Scientist: This site mixes exposed hydrophobic patches with charges of both signs, so a binder must cover the former without stranding the latter. The target is an alphaproteobacterial 1-(5-phosphoribosyl)-5-[(5-phosphoribosylamino)methylideneamino] imidazole-4-carboxamide isomerase.

Target sequence: MILYPSIHLKDNKVARLTRAGDLQAADILHDDPAARAAAFAAQGFEWLHVVDLDGAFVGQPVNAQSITDILHNVKMPMQLSGGMRSMKHIEEWIEKGVARIVLTSAALQNPDLVREACRAFPGRIAVKIDSTAGYVTRTGWSNTTRMKALDLALQVEEAGVSTLIYADINNGGALSEINLEAIIDLAFALTMPVVASGGVHSMHDLEELKENARAGIAGLILGRALYDGILKAEEALKLAKAG

Starting 76-residue minibinder: SIDYKEYTIEELEDGQAEFYEELLIEDGYALTYESSEINPDGSVTFTFEFTNKDGKIYITIILRPDGTYTIDETIE

In silico complex, binder last:
Amino acid sequence: MILYPSIHLKDNKVARLTRAGDLQAADILHDDPAARAAAFAAQGFEWLHVVDLDGAFVGQPVNAQSITDILHNVKMPMQLSGGMRSMKHIEEWIEKGVARIVLTSAALQNPDLVREACRAFPGRIAVKIDSTAGYVTRTGWSNTTRMKALDLALQVEEAGVSTLIYADINNGGALSEINLEAIIDLAFALTMPVVASGGVHSMHDLEELKENARAGIAGLILGRALYDGILKAEEALKLAKAG
Amino acid sequence: SIDYKEYTIEELEDGQAEFYEELLIEDGYALTYESSEINPDGSVTFTFEFTNKDGKIYITIILRPDGTYTIDETIE
Repeated sequence: MILYPSIHLKDNKVARLTRAGDLQAADILHDDPAARAAAFAAQGFEWLHVVDLDGAFVGQPVNAQSITDILHNVKMPMQLSGGMRSMKHIEEWIEKGVARIVLTSAALQNPDLVREACRAFPGRIAVKIDSTAGYVTRTGWSNTTRMKALDLALQVEEAGVSTLIYADINNGGALSEINLEAIIDLAFALTMPVVASGGVHSMHDLEELKENARAGIAGLILGRALYDGILKAEEALKLAKAG
Repeated sequence: SIDYKEYTIEELEDGQAEFYEELLIEDGYALTYESSEINPDGSVTFTFEFTNKDGKIYITIILRPDGTYTIDETIE
């Protein structure tokens, strides 16, 4: 099982919530993104998950210098999300050395882009689906019908998407609690690997996910748990690699 | 500084929603309400509600005709 430490970029800095529910602190890490990536590489992580938050906001790349600095500072493959809403954006980042492109709102709103990207870059396109109790959180402005996460996942798999990144927030669940049952059910229905996102806050949570990795759960994205020291990188990596 | 005049209201709402979804997902929040409203003075108010087990986060963004933003974020 592969662990993906996350780097969220805002104003060419590493951004995260410094306390649960304190959004005023979300903009204040002032960490150097390339130095953070190098620290994760030194700890033995095999992949990076990078999010251009400003790019997601405006629908085009914004933190390009920080992404380029990460690419030059580490050898590990990275996947990139945020601000990629055209083939031009996708092509440029793949040419610069991004290993995998993660599409989010484009998967819901522009299925022709998803198909075109998969045809041009087979094996290099992932989709992230965020859901609550198995239903996609956003279905578009004019759509009043709730969409099941599985139905969207099957559509993007048919389009040629090679990796699903899946976050499922159990309605009324604990803060940061992963909906493991929903993720396992999704993984059984798909042929592409599933990377879980969010909700792991202890070694116990990680153990439960690892015990079910044979269901088709190929990895986990970790952010806050690593930055806050709730999970120790060495222990998490030993567990994820254990046979 | 980003020139937001090149975007539709729908595009801006989508981008703001994606921004906060990516920021908040690791803390177990899901988007549970969103809207936009054109005010009489020509400003646009965007409203988002994010919910987890323990509470809600409300985000109000006001885009003014000159392209400046005000953001208010409250937790209940």

Colleague: All the structures and effects here are computed, and no binding has been measured.

Scientist: What happens in the first round, with the binder mutations F19->L/I25->L?

Colleague: The calculation disfavors them. In the binder's helix, F19 rests against target K10, L53 and F57, and I25 against target A167 and I169. The variant has no reliable pose, so neither mutation can be singled out.

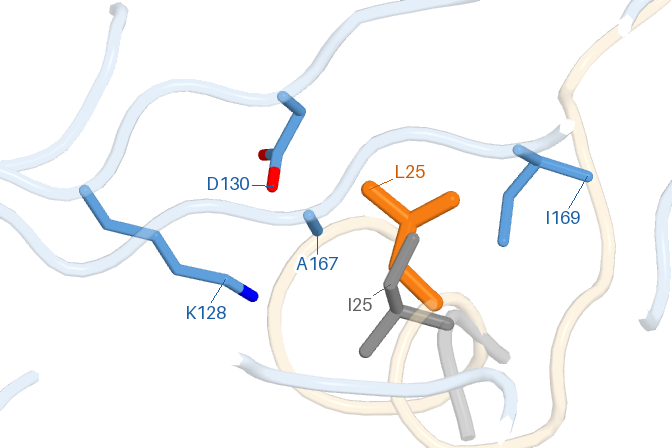
I25->L near target A167 and I169, with the old side chain gray, the new one orange and target residues blue. The close-ups each come from a single predicted structure, whose polar contacts are dashed; the text follows the consensus of the predictions, so the two can differ.

Scientist: And E73->Q, in the fourth strand?

Colleague: Predicted binding is about the same, so E73 stays. Glutamine keeps the packing on target L23 and adds hydrogen bonds to the backbone of target G21 and L23, with no evident gain.

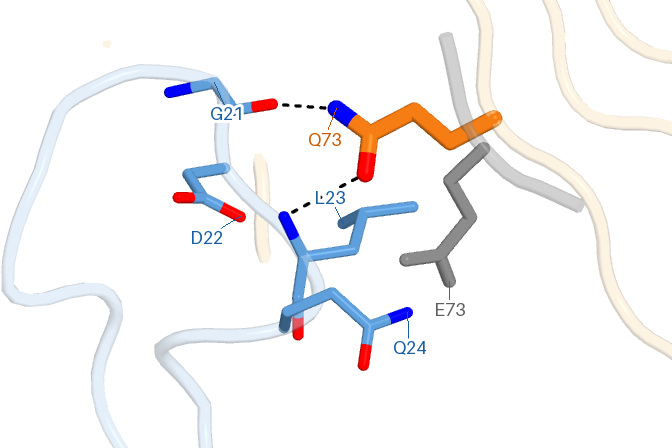
E73->Q beside target G21, D22, L23 and Q24.

Scientist: What about E21->K, in the helix?

Colleague: The modelled interaction gets stronger, making this the best design so far. Both side chains hydrogen-bond to target T137, but glutamate sits close to target D130. Removing that repulsion probably outweighs the lost packing on target R138.

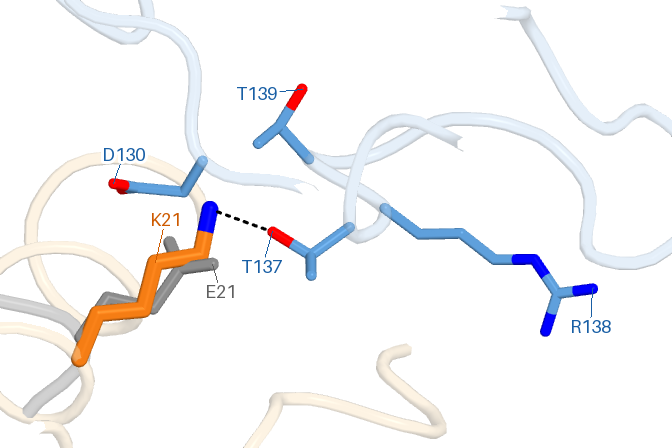
E21->K with target D130, T137, R138 and T139.

Scientist: How does E26->W/E73->W fare?

Colleague: It is strongly disfavored. Binder E26, in a loop, hydrogen-bonds to the backbone of target R224; tryptophan loses that bond and spreads onto target S6, H8 and Y227. W73 leaves target L23 for K10 and L53. The pose shifts, suggesting the added bulk doesn't fit the original arrangement.

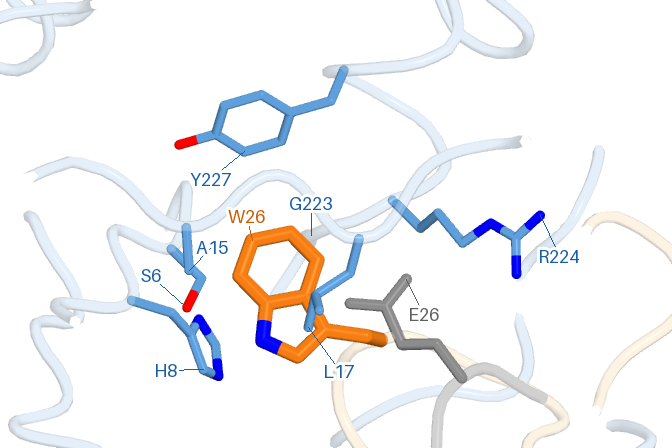
E26->W among target S6, H8, G223, R224 and Y227.

Scientist: And E13->S/E34->A?

Colleague: The predicted effect is positive, and both carry forward. Helix residue E13 only grazes target G140, whereas serine lies against target T139. In the first strand, A34 keeps touching T139 but gives up glutamate's R138 contact and its hydrogen bond to the T139 backbone. Small side chains may suit this target loop, though the credit belongs to the pair.

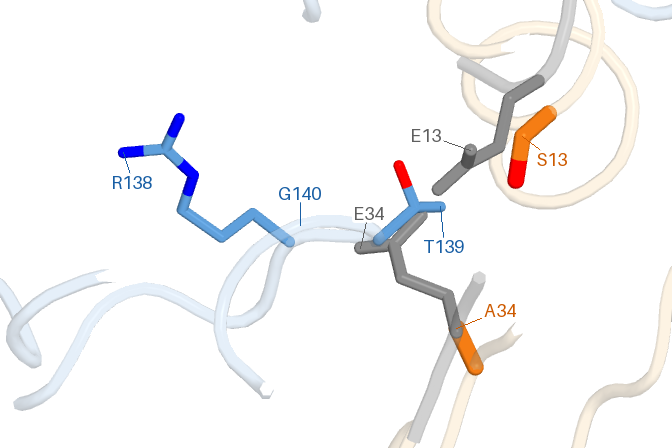
E13->S/E34->A beside target R138, T139 and G140.

Scientist: What does Q16->F/T74->E do?

Colleague: It is predicted to weaken binding. Helix position 16 contacts target F57 either way, and strand position 74 goes from no steady contact to brushing target A20. The binder shifts, losing hydrogen bonds to target G59, R85 and Q109. This round can't separate the mutations.

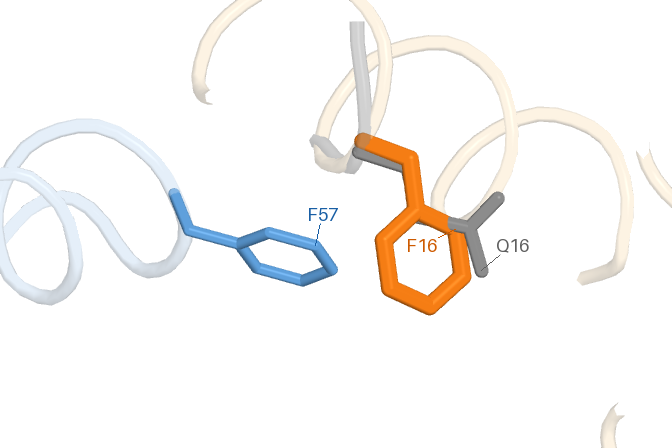
Q16->F beside target F57, with the old binder laid onto the new pose.

Scientist: And Y33->F/N52->R, in the strands?

Colleague: The modelled interaction gets weaker. Neither ring at 33 steadily touches the target. N52 skims target G172, while arginine hydrogen-bonds to the backbone of target A174. Binder A30 loses target I169, but the contacts offer no clear explanation.

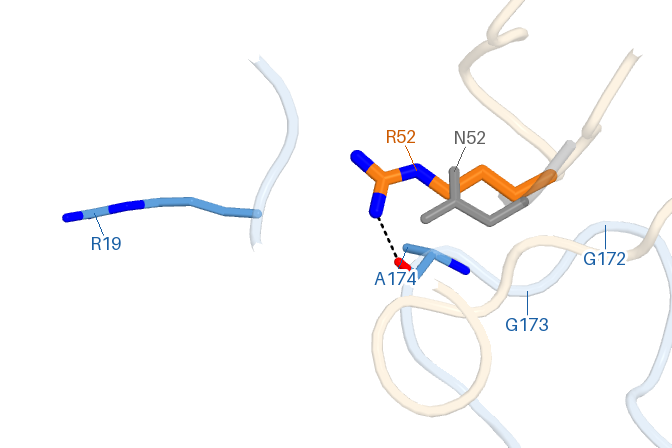
N52->R near target R19, G172, G173 and A174.

Scientist: What about A34->N/E73->L?

Colleague: The predicted effect is strongly negative, and no dependable pose emerges. A34 sits against target T139, and E73 hydrogen-bonds to the backbone of target L23 and Q24. Leucine's side chain cannot make such bonds, and asparagine may crowd T139; either could matter.

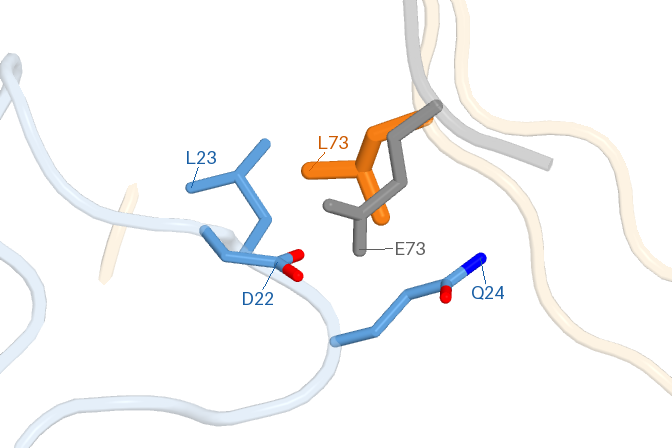
E73->L near target D22, L23 and Q24, with the variant laid onto the earlier pose.

Scientist: How about D14->V/Y69->H?

Colleague: That pair is disfavored. In the helix, valine still touches target Q109 and T139 but lacks aspartate's hydrogen bonds to them. In the fourth strand, histidine loses tyrosine's packing on target F57. The pose moves, and binder I2 also leaves F57, so uncovering that ring may contribute.

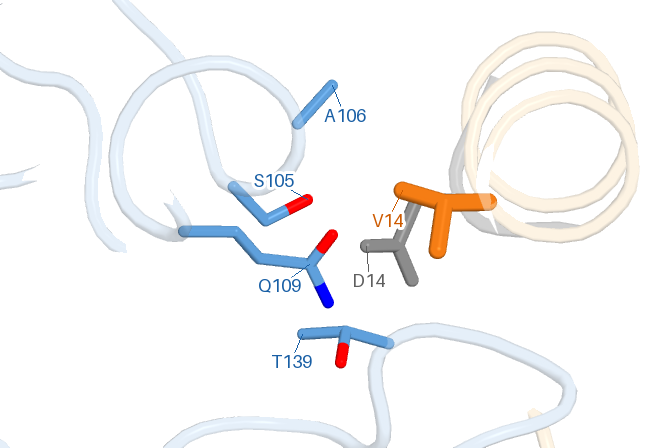
D14->V with target S105, A106, Q109 and T139.

Scientist: And G15->N/F19->Y, both in the helix?

Colleague: The calculation favors them, giving a new best design so far. Glycine makes only glancing contacts, whereas asparagine hydrogen-bonds to target Q109. Tyrosine keeps phenylalanine's packing on target L53 and F57, and binder D14 gains a salt bridge to target R138. Adding polar contacts while retaining the ring plausibly helps, though neither mutation is isolated.

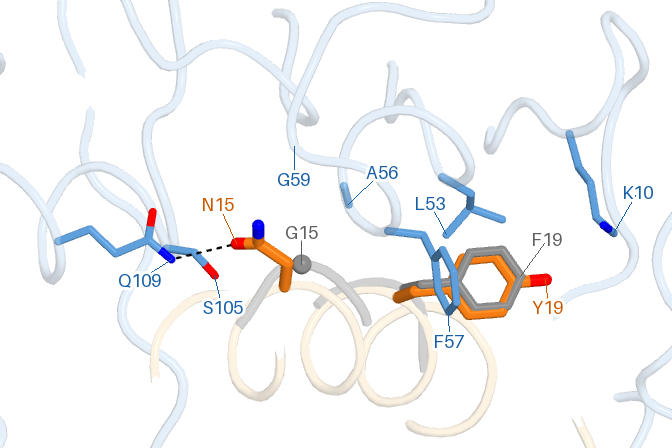
G15->N/F19->Y with target K10, L53, F57 and Q109.

Scientist: What of the neighboring Y20->W?

Colleague: Binding is predicted to weaken. Both rings lie on target L23, but binder I61 loses its packing on target F57, and K21 on target T137. The larger ring may unsettle the surrounding fit.

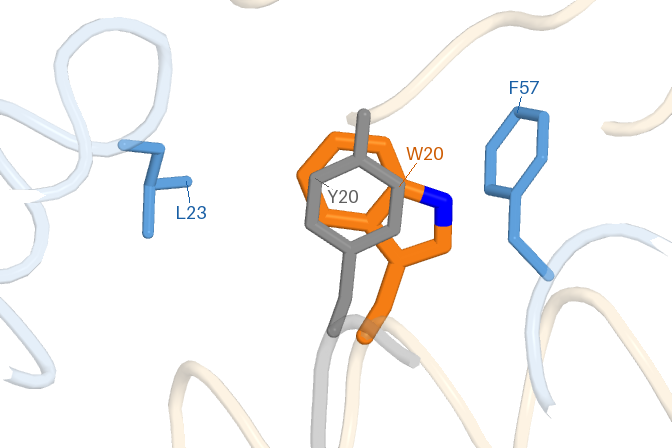
Y20->W near target L23 and F57.

Scientist: And P40->D?

Colleague: The predicted effect is neutral, and proline stays. This loop position makes no steady target contact with either residue.

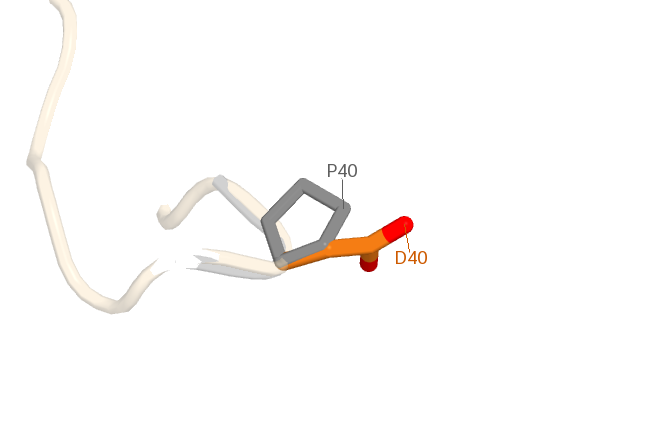
P40->D, with no target residue close enough to draw.

Scientist: What about Q16->F on its own?

Colleague: The modelled interaction strengthens, and the mutation is kept. Phenylalanine replaces glutamine against target F57, probably a better match for an aromatic surface. The earlier setback might reflect T74->E, but the binder has since gained N15 and Y19, so context could also matter.

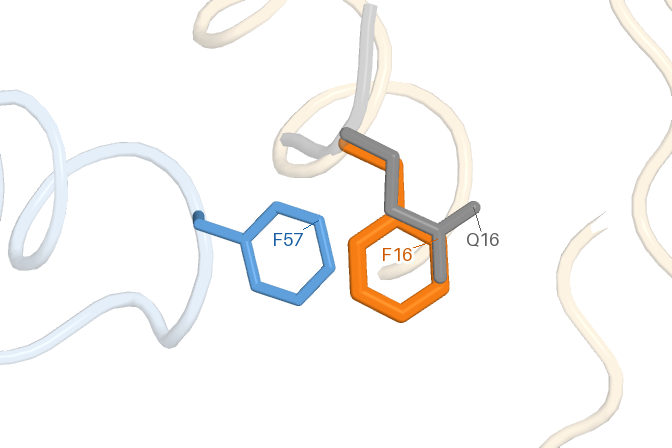
Q16->F beside target F57.

Scientist: And L23->I in the binder's helix?

Colleague: The calculation is essentially indifferent, so leucine remains. Both isomers make only light contact with target L17, T18 and L23, which may leave little to gain.

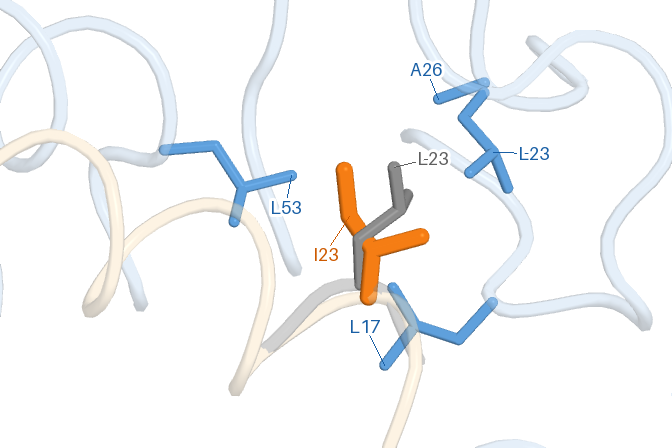
Binder L23->I near target L17, L23, A26 and L53.

Scientist: How does D14->A/S36->A come out?

Colleague: Predicted binding hardly changes, and the pair is not kept. Alanine gives up D14's salt bridge to target R138 and hydrogen bonds to target S105 and T139. However, strand position 36, previously without steady contact, now meets target W141, as does binder S13. These gains may compensate.

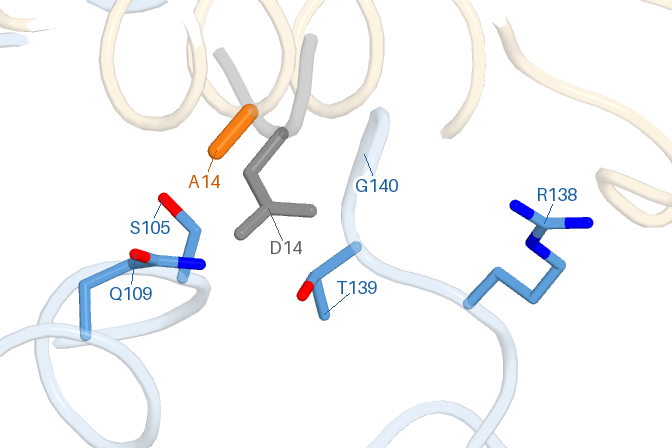
D14->A with target S105, Q109, R138, T139 and G140.

Scientist: Which design is best overall?

Colleague: The one combining E13->S/G15->N/Q16->F/F19->Y/E21->K/E34->A. It is strongly favored over the start, with a confidently predicted interface.

Final sequence: SIDYKEYTIEELSDNFAEYYKELLIEDGYALTYASSEINPDGSVTFTFEFTNKDGKIYITIILRPDGTYTIDETIE

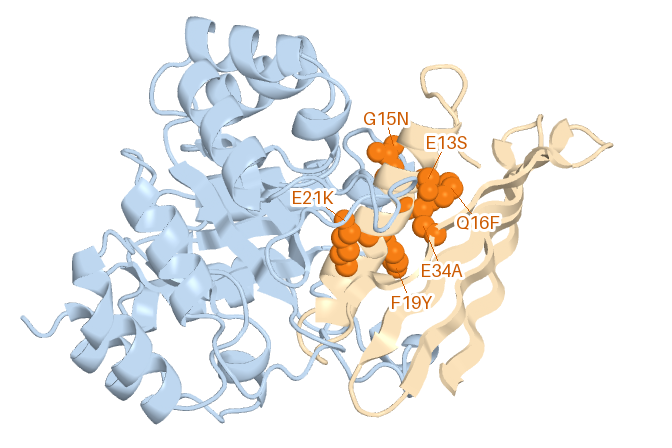
The final complex, with the target pale blue, the binder pale orange and changed side chains as orange spheres.

Scientist: So what does this target want?

Colleague: The predictions favor a helix with aromatic residues at 16 and 19 against target F57, surrounded by binder I2, I61, Y69 and I71. Binder I25 covers target I169. Charges are mostly complementary: K21 near target D130, and binder E18, E22 and D27 paired with target R85, K128 and R224, respectively. Each as part of a pair, small residues at 13 and 34 are favored beside target T139, and asparagine at 15 beside target Q109. Position 73 accepts glutamate or glutamine, and D14 is replaceable in at least one combination.

The predictions argue against an acid at 21 and tryptophan at 20. More tentatively, since these come from paired mutations, avoid bulky hydrophobic residues at 26 and 73, and replacements that take packing away from target F57.